User: What chemical problem does this site on the phage repressor protein from Sphingomonadales pose for a nanobody?

Reply: Its strands and loops mix nonpolar side chains with acidic and basic ones. A binder has to cover greasy surface while replacing the water that any buried polar group gives up. All structures here are modelled, and every verdict on binding is a prediction from a computed interface score, not a measurement.

User: Here are the sequences, numbered sequentially along each chain rather than by an antibody scheme.

Target: MEPAAQRAVLEALMAEQGVSFAELSRVIGRNAAYLQQYVRRGSPRELAERDRALLARFFGVAEARLGGREAEGLAEIARLDVRASAGPGRMADDEAARRPGALSQALLRELGVRPAAASMIRVEGDSMEPTLSDGDEILVDRDRREVRGKGGIYVIRLDGALMVKRLRVALGGVEIVSDNPDWPVKVRALRDVEVIGRVAWLGRALL

Starting nanobody: DVQLQASGGGSVQAGGSLRLSCVASQNIFGSSSSGWYRQVPGSQRERVALISGSSTKYAGSVEGRFTISRDNAKNSIYLQMNNLKPEDSAVYYCRASALFSYWGQGTQVTVSS

Each trial alters the best design so far. What does S52R, in CDR2, do?

Reply: It is inferior by the score. Neither the starting design nor this variant has a reliable placement on the target, so contacts cannot explain the drop. The starting design stays.

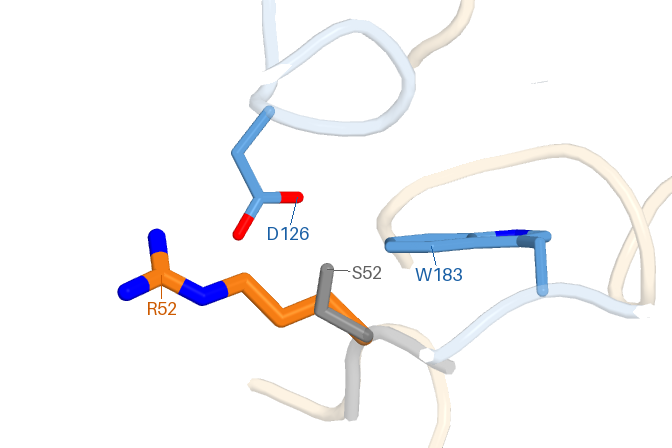
S52R is shown near target Asp126 and Trp183, with the old side chain gray, the new one orange and target residues blue. These views use one predicted model apiece and draw its polar contacts as dashes; the text follows the consensus of the predictions, so the two can differ.

User: What about G30E+Y102L, in CDR1 and CDR3?

Reply: The score is about the same. Adding an acid and exchanging an aromatic ring for leucine leaves the binding mode uncertain, and neither substitution is kept.

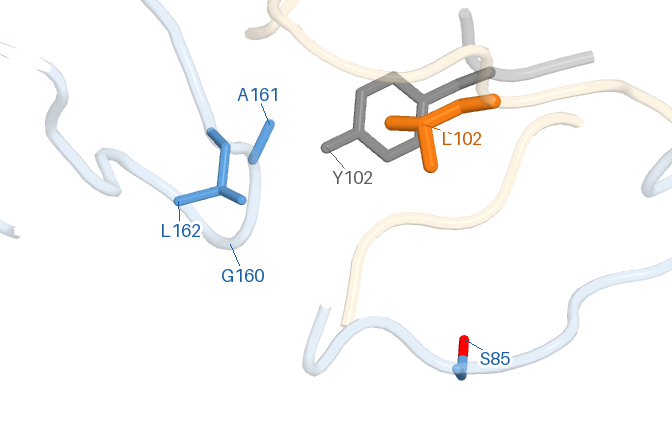
Y102L is shown with target Ser85, Gly160, Ala161 and Leu162.

User: And R95L, in CDR3?

Reply: Predicted binding is essentially unchanged. With no dependable pose before or after, this says little about what the positive charge is worth. The binder keeps Arg95.

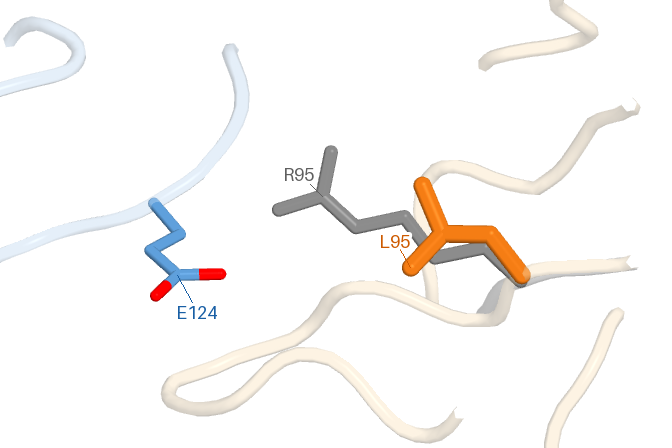
R95L is shown beside target Glu124.

User: What happens with G30D, in CDR1?

Reply: The modelled interaction gets much stronger. The nanobody now takes a well-defined position, with its Asp30 forming a salt bridge to target Lys186. Glutamate brought no such gain, so the shorter acid may place its charge better, although that earlier trial also carried Y102L. G30D gives the best design so far.

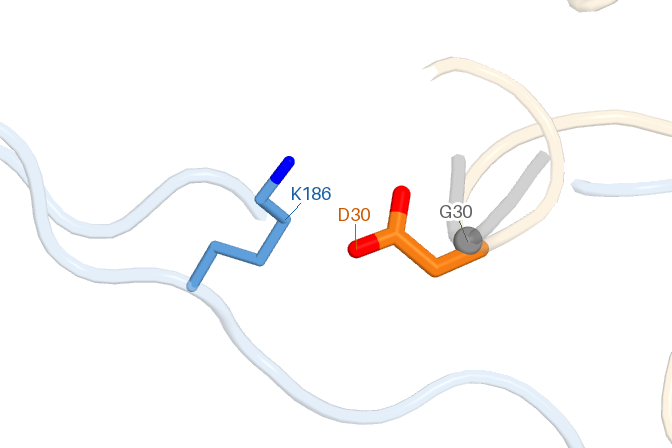
G30D is shown beside target Lys186.

User: How does I28V, also in CDR1, compare?

Reply: It is predicted to bind far more weakly. Binder Ile28 rests against target Ala161, which the shorter valine only grazes. Hydrogen bonds from binder Ser31 to target Lys186 and from binder Ser97 to the target Glu124 backbone also disappear. The missing methyl group may help seat the loops, so Ile28 stays.

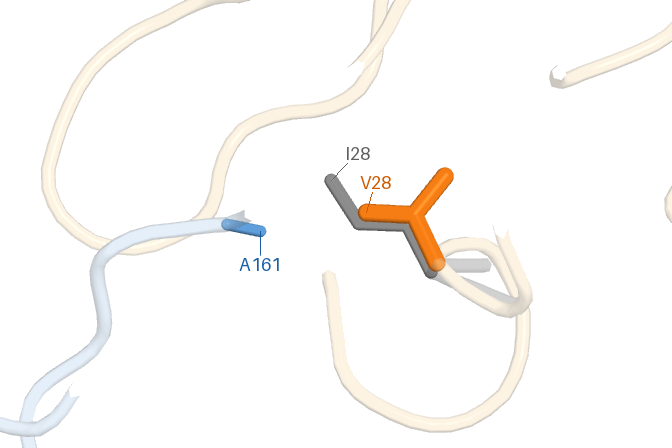
I28V is shown beside target Ala161.

User: And S32G, further along that loop?

Reply: It is far inferior by the score. Serine and glycine both just brush target Trp183, so the local contact does not explain it. Elsewhere, binder Ala98 loses its backbone hydrogen bond with target Val164, and binder Leu99 leaves target Val123. Glycine may loosen CDR1 and indirectly disturb CDR3.

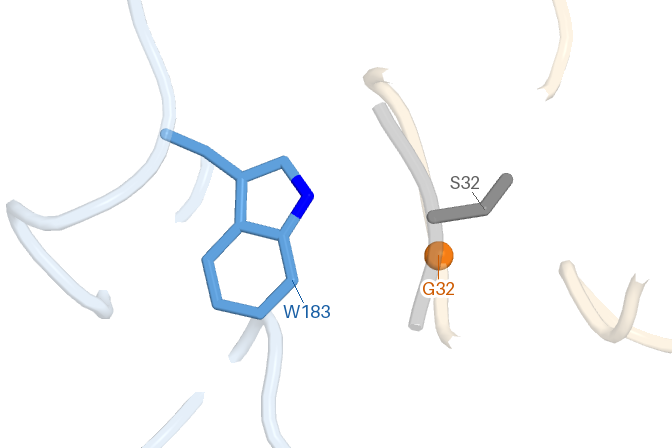
S32G is shown beside target Trp183.

User: What does S32N do at the same position?

Reply: The modelled interaction gets much weaker. Asparagine makes only glancing contact with target Met163, Lys165 and Trp183, while binder Ser31 loses its contact with target Met163. Since both a smaller and a larger residue fare poorly, serine probably suits the loop's shape, and it stays.

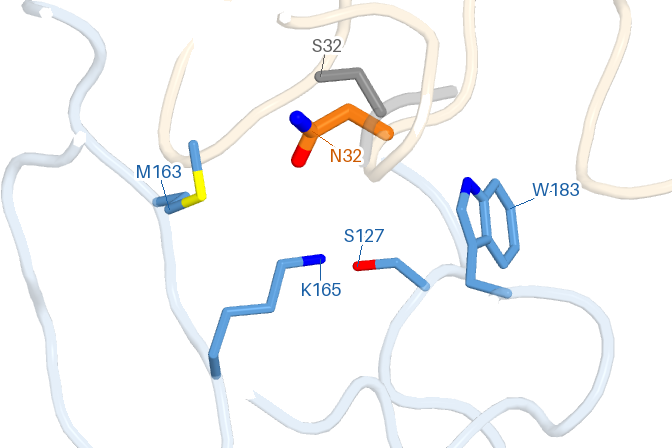
S32N is shown with target Ser127, Met163, Lys165 and Trp183.

User: What about R95K+S97R, in CDR3?

Reply: The pair is predicted to bind much more weakly, and the pose becomes unreliable. Binder Arg95 had a salt bridge with target Glu124, while binder Ser97 lay against that residue and hydrogen-bonded to its backbone. Positive charge near this acid is evidently not enough. Lysine's different geometry or arginine's bulk at 97 could be responsible, and neither is kept.

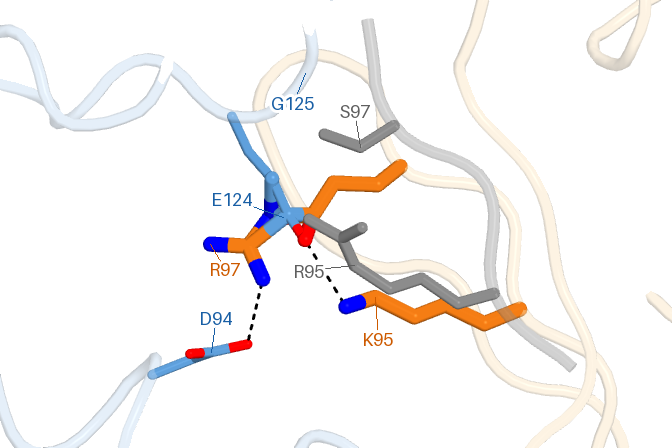
R95K+S97R is shown with target Asp94, Glu124 and Gly125.

User: How does A98V+F100L, in the same loop, fare?

Reply: It is markedly inferior by the score. Like alanine, binder Val98 touches target Met163, but the backbone hydrogen bond with target Val164 is gone. Binder Phe100 covered target Val82, Ala86, Arg90 and Leu162, whereas leucine reaches only Val82 and Glu95. Either branching beside the backbone or loss of the ring could matter. Both substitutions are dropped.

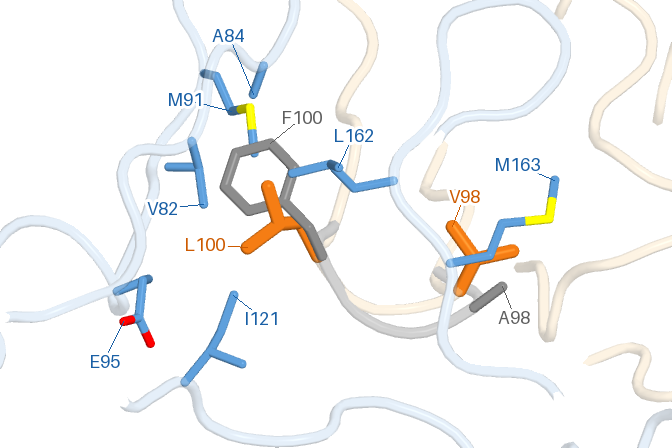
A98V+F100L is shown with target residues including Val82, Glu95, Leu162 and Met163.

User: And D30T+S52N, across CDR1 and CDR2?

Reply: The modelled interaction weakens sharply, leaving no trustworthy pose. Neutral threonine cannot replace binder Asp30's salt bridge to target Lys186. Binder Ser52 had hydrogen-bonded to target Asp126 and touched Trp183. Given the earlier gain from G30D, losing the acid is a plausible cause, but asparagine may contribute. Neither is kept.

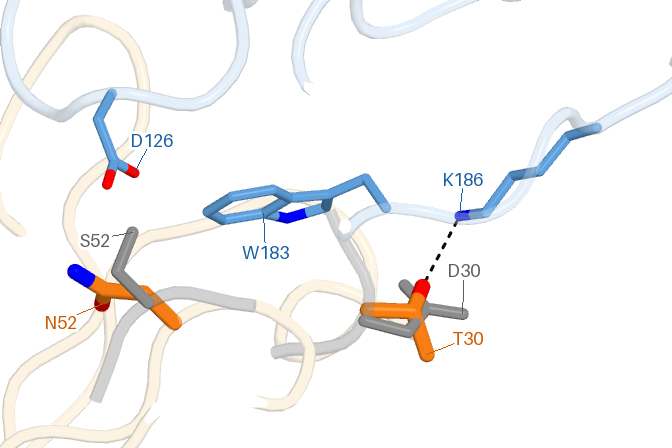
D30T+S52N is shown with target Asp126, Trp183 and Lys186.

User: What does R95N+L99I, in CDR3, do?

Reply: It is predicted to bind far more weakly, again with an uncertain placement. Asparagine lacks the charge for a salt bridge with target Glu124. Binder Leu99 had nestled among target Ile121, Val123, Val155, Leu162, Met163 and Val164, forming a backbone hydrogen bond with Glu124. Isoleucine branches earlier and may fit that pocket poorly, but the effects cannot be separated. Both are discarded.

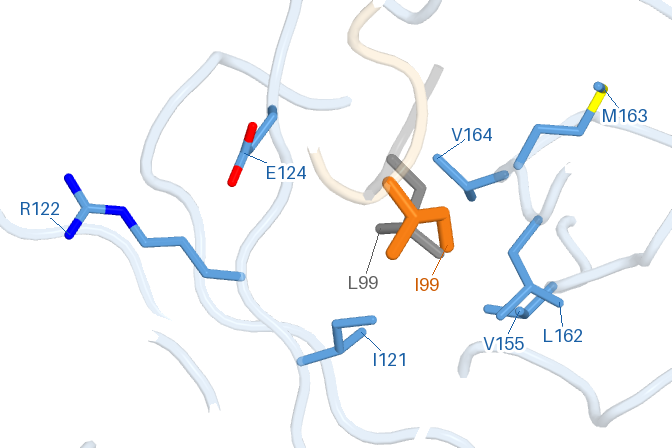
L99I is shown with target residues including Ile121, Glu124, Val155, Leu162 and Val164.

User: What about S31F, in CDR1?

Reply: It is superior by the score. Binder Ser31 touched target Met163 and hydrogen-bonded to Lys186. Phenylalanine gives up that bond but spreads over target Leu158, Met163, Lys165, Ile176 and Lys186, keeping its backbone hydrogen bond to Lys165. Lysine's long hydrocarbon stem can support a ring, so burying this patch probably outweighs the lost bond. With S31F added, this is the best design so far.

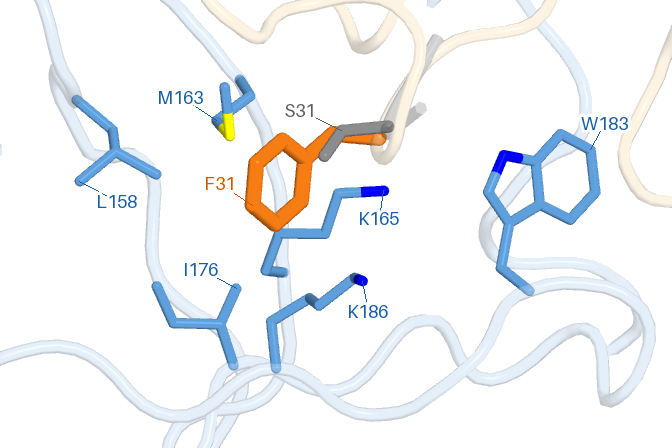
S31F is shown with target Leu158, Met163, Lys165, Ile176, Trp183 and Lys186.

User: And S33A, nearby?

Reply: The modelled interaction gets much weaker. Binder Ser33 hydrogen-bonds to both the backbone and side chain of target Asp126, whereas alanine has no hydroxyl and merely skims target Trp183. Binder Ala98 also loses its contacts with target Met163 and Val164. The hydroxyl appears to be an anchor, so Ser33 stays.

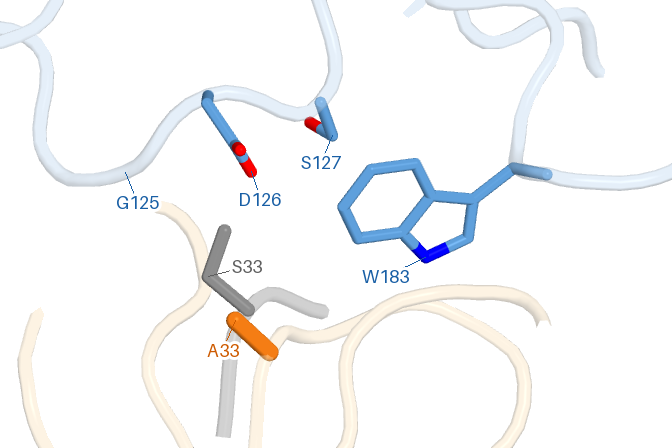
S33A is shown with target Gly125, Asp126, Ser127 and Trp183.

User: How does G53V, in CDR2, compare?

Reply: It is roughly level by the score. Valine presses against target Asp182 and Trp183, which glycine hardly reaches, but binder Ser52 switches its hydrogen bond from target Asp126 to Asp182. The changes may offset each other, and valine is not adopted.

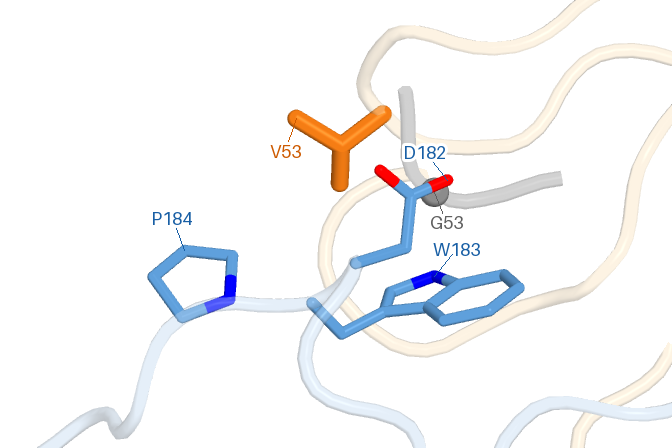
G53V is shown with target Asp182, Trp183 and Pro184.

User: What happens with G53W+F100Y, in CDR2 and CDR3?

Reply: The pair is predicted to bind more tightly. Binder Trp53 lies against target Asp182, Trp183 and Pro184, and its backbone hydrogen-bonds to Asp182, as binder Ser54 now does too. Binder Tyr100 keeps phenylalanine's contacts with target Val82 and Leu162, trades Ala86 for Asp93 and Glu95, and hydrogen-bonds to Asp93. A broad ring and an added hydroxyl both seem suited to these surroundings, but neither can take sole credit. Both enter the best design so far.

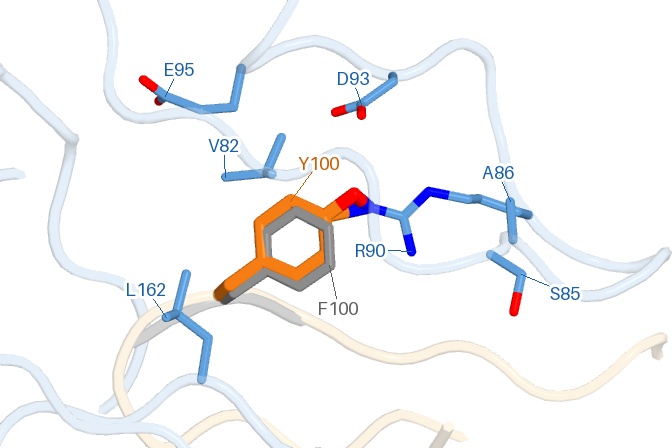
F100Y is shown with target residues including Val82, Asp93, Glu95 and Leu162.

User: And L99V, in CDR3?

Reply: It is far inferior by the score. Valine still touches target Ile121, Leu162 and Met163, but no longer reaches Val123, Val155 or Val164. Its backbone hydrogen bond moves from target Glu124 to Leu162, a bond also seen in several other weakened variants. The shorter, early-branching side chain probably underfills the pocket and lets CDR3 shift. Leu99 stays.

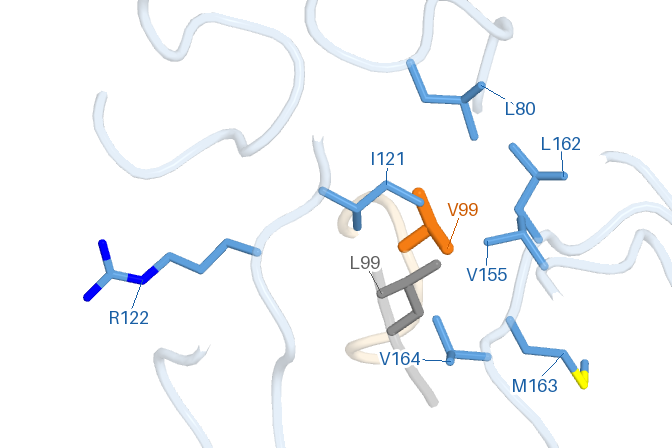
L99V is shown with target residues including Ile121, Val155, Leu162, Met163 and Val164.

User: Which design is best overall?

Reply: The one carrying G30D+S31F+G53W+F100Y. It has a confidently modelled interface and is predicted to bind far more tightly than the starting nanobody.

Its sequence is: DVQLQASGGGSVQAGGSLRLSCVASQNIFDFSSSGWYRQVPGSQRERVALISWSSTKYAGSVEGRFTISRDNAKNSIYLQMNNLKPEDSAVYYCRASALYSYWGQGTQVTVSS

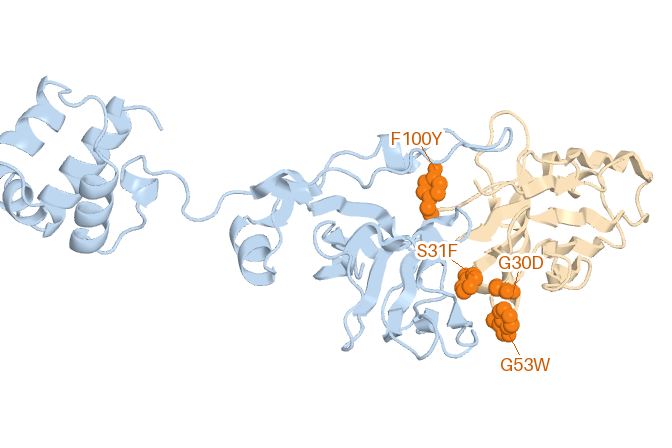
The whole final complex is shown with the target pale blue, the binder pale orange and side chains that differ from the start as orange spheres.

User: What does this target want from a binder?

Reply: The predictions favor filled nonpolar patches bordered by well-placed polar groups. In CDR3, binder Leu99 fills the pocket around target Val123, Val155 and Val164, Ala98 pairs with the target backbone, and Arg95 and Ser97 engage target Glu124. In CDR1, the favored residues are a short acid at 30 for target Lys186, an aromatic ring at 31 over target Leu158, Met163 and Ile176, and a hydroxyl at 33 for target Asp126. Binder Trp53 by target Trp183 and binder Tyr100 by target Asp93 are favored as a pair.

The predictions argue against shortening binder Ile28 or Leu99, removing the Ser33 hydroxyl, or replacing Ser32 with glycine or asparagine. They also discourage the paired substitutions tried at binder positions 95 and 97, 95 and 99, 98 and 100, and 30 and 52, though individual blame there remains uncertain. Similar chemistry is no guarantee at this site, where a single missing carbon can sharply weaken the modelled interaction.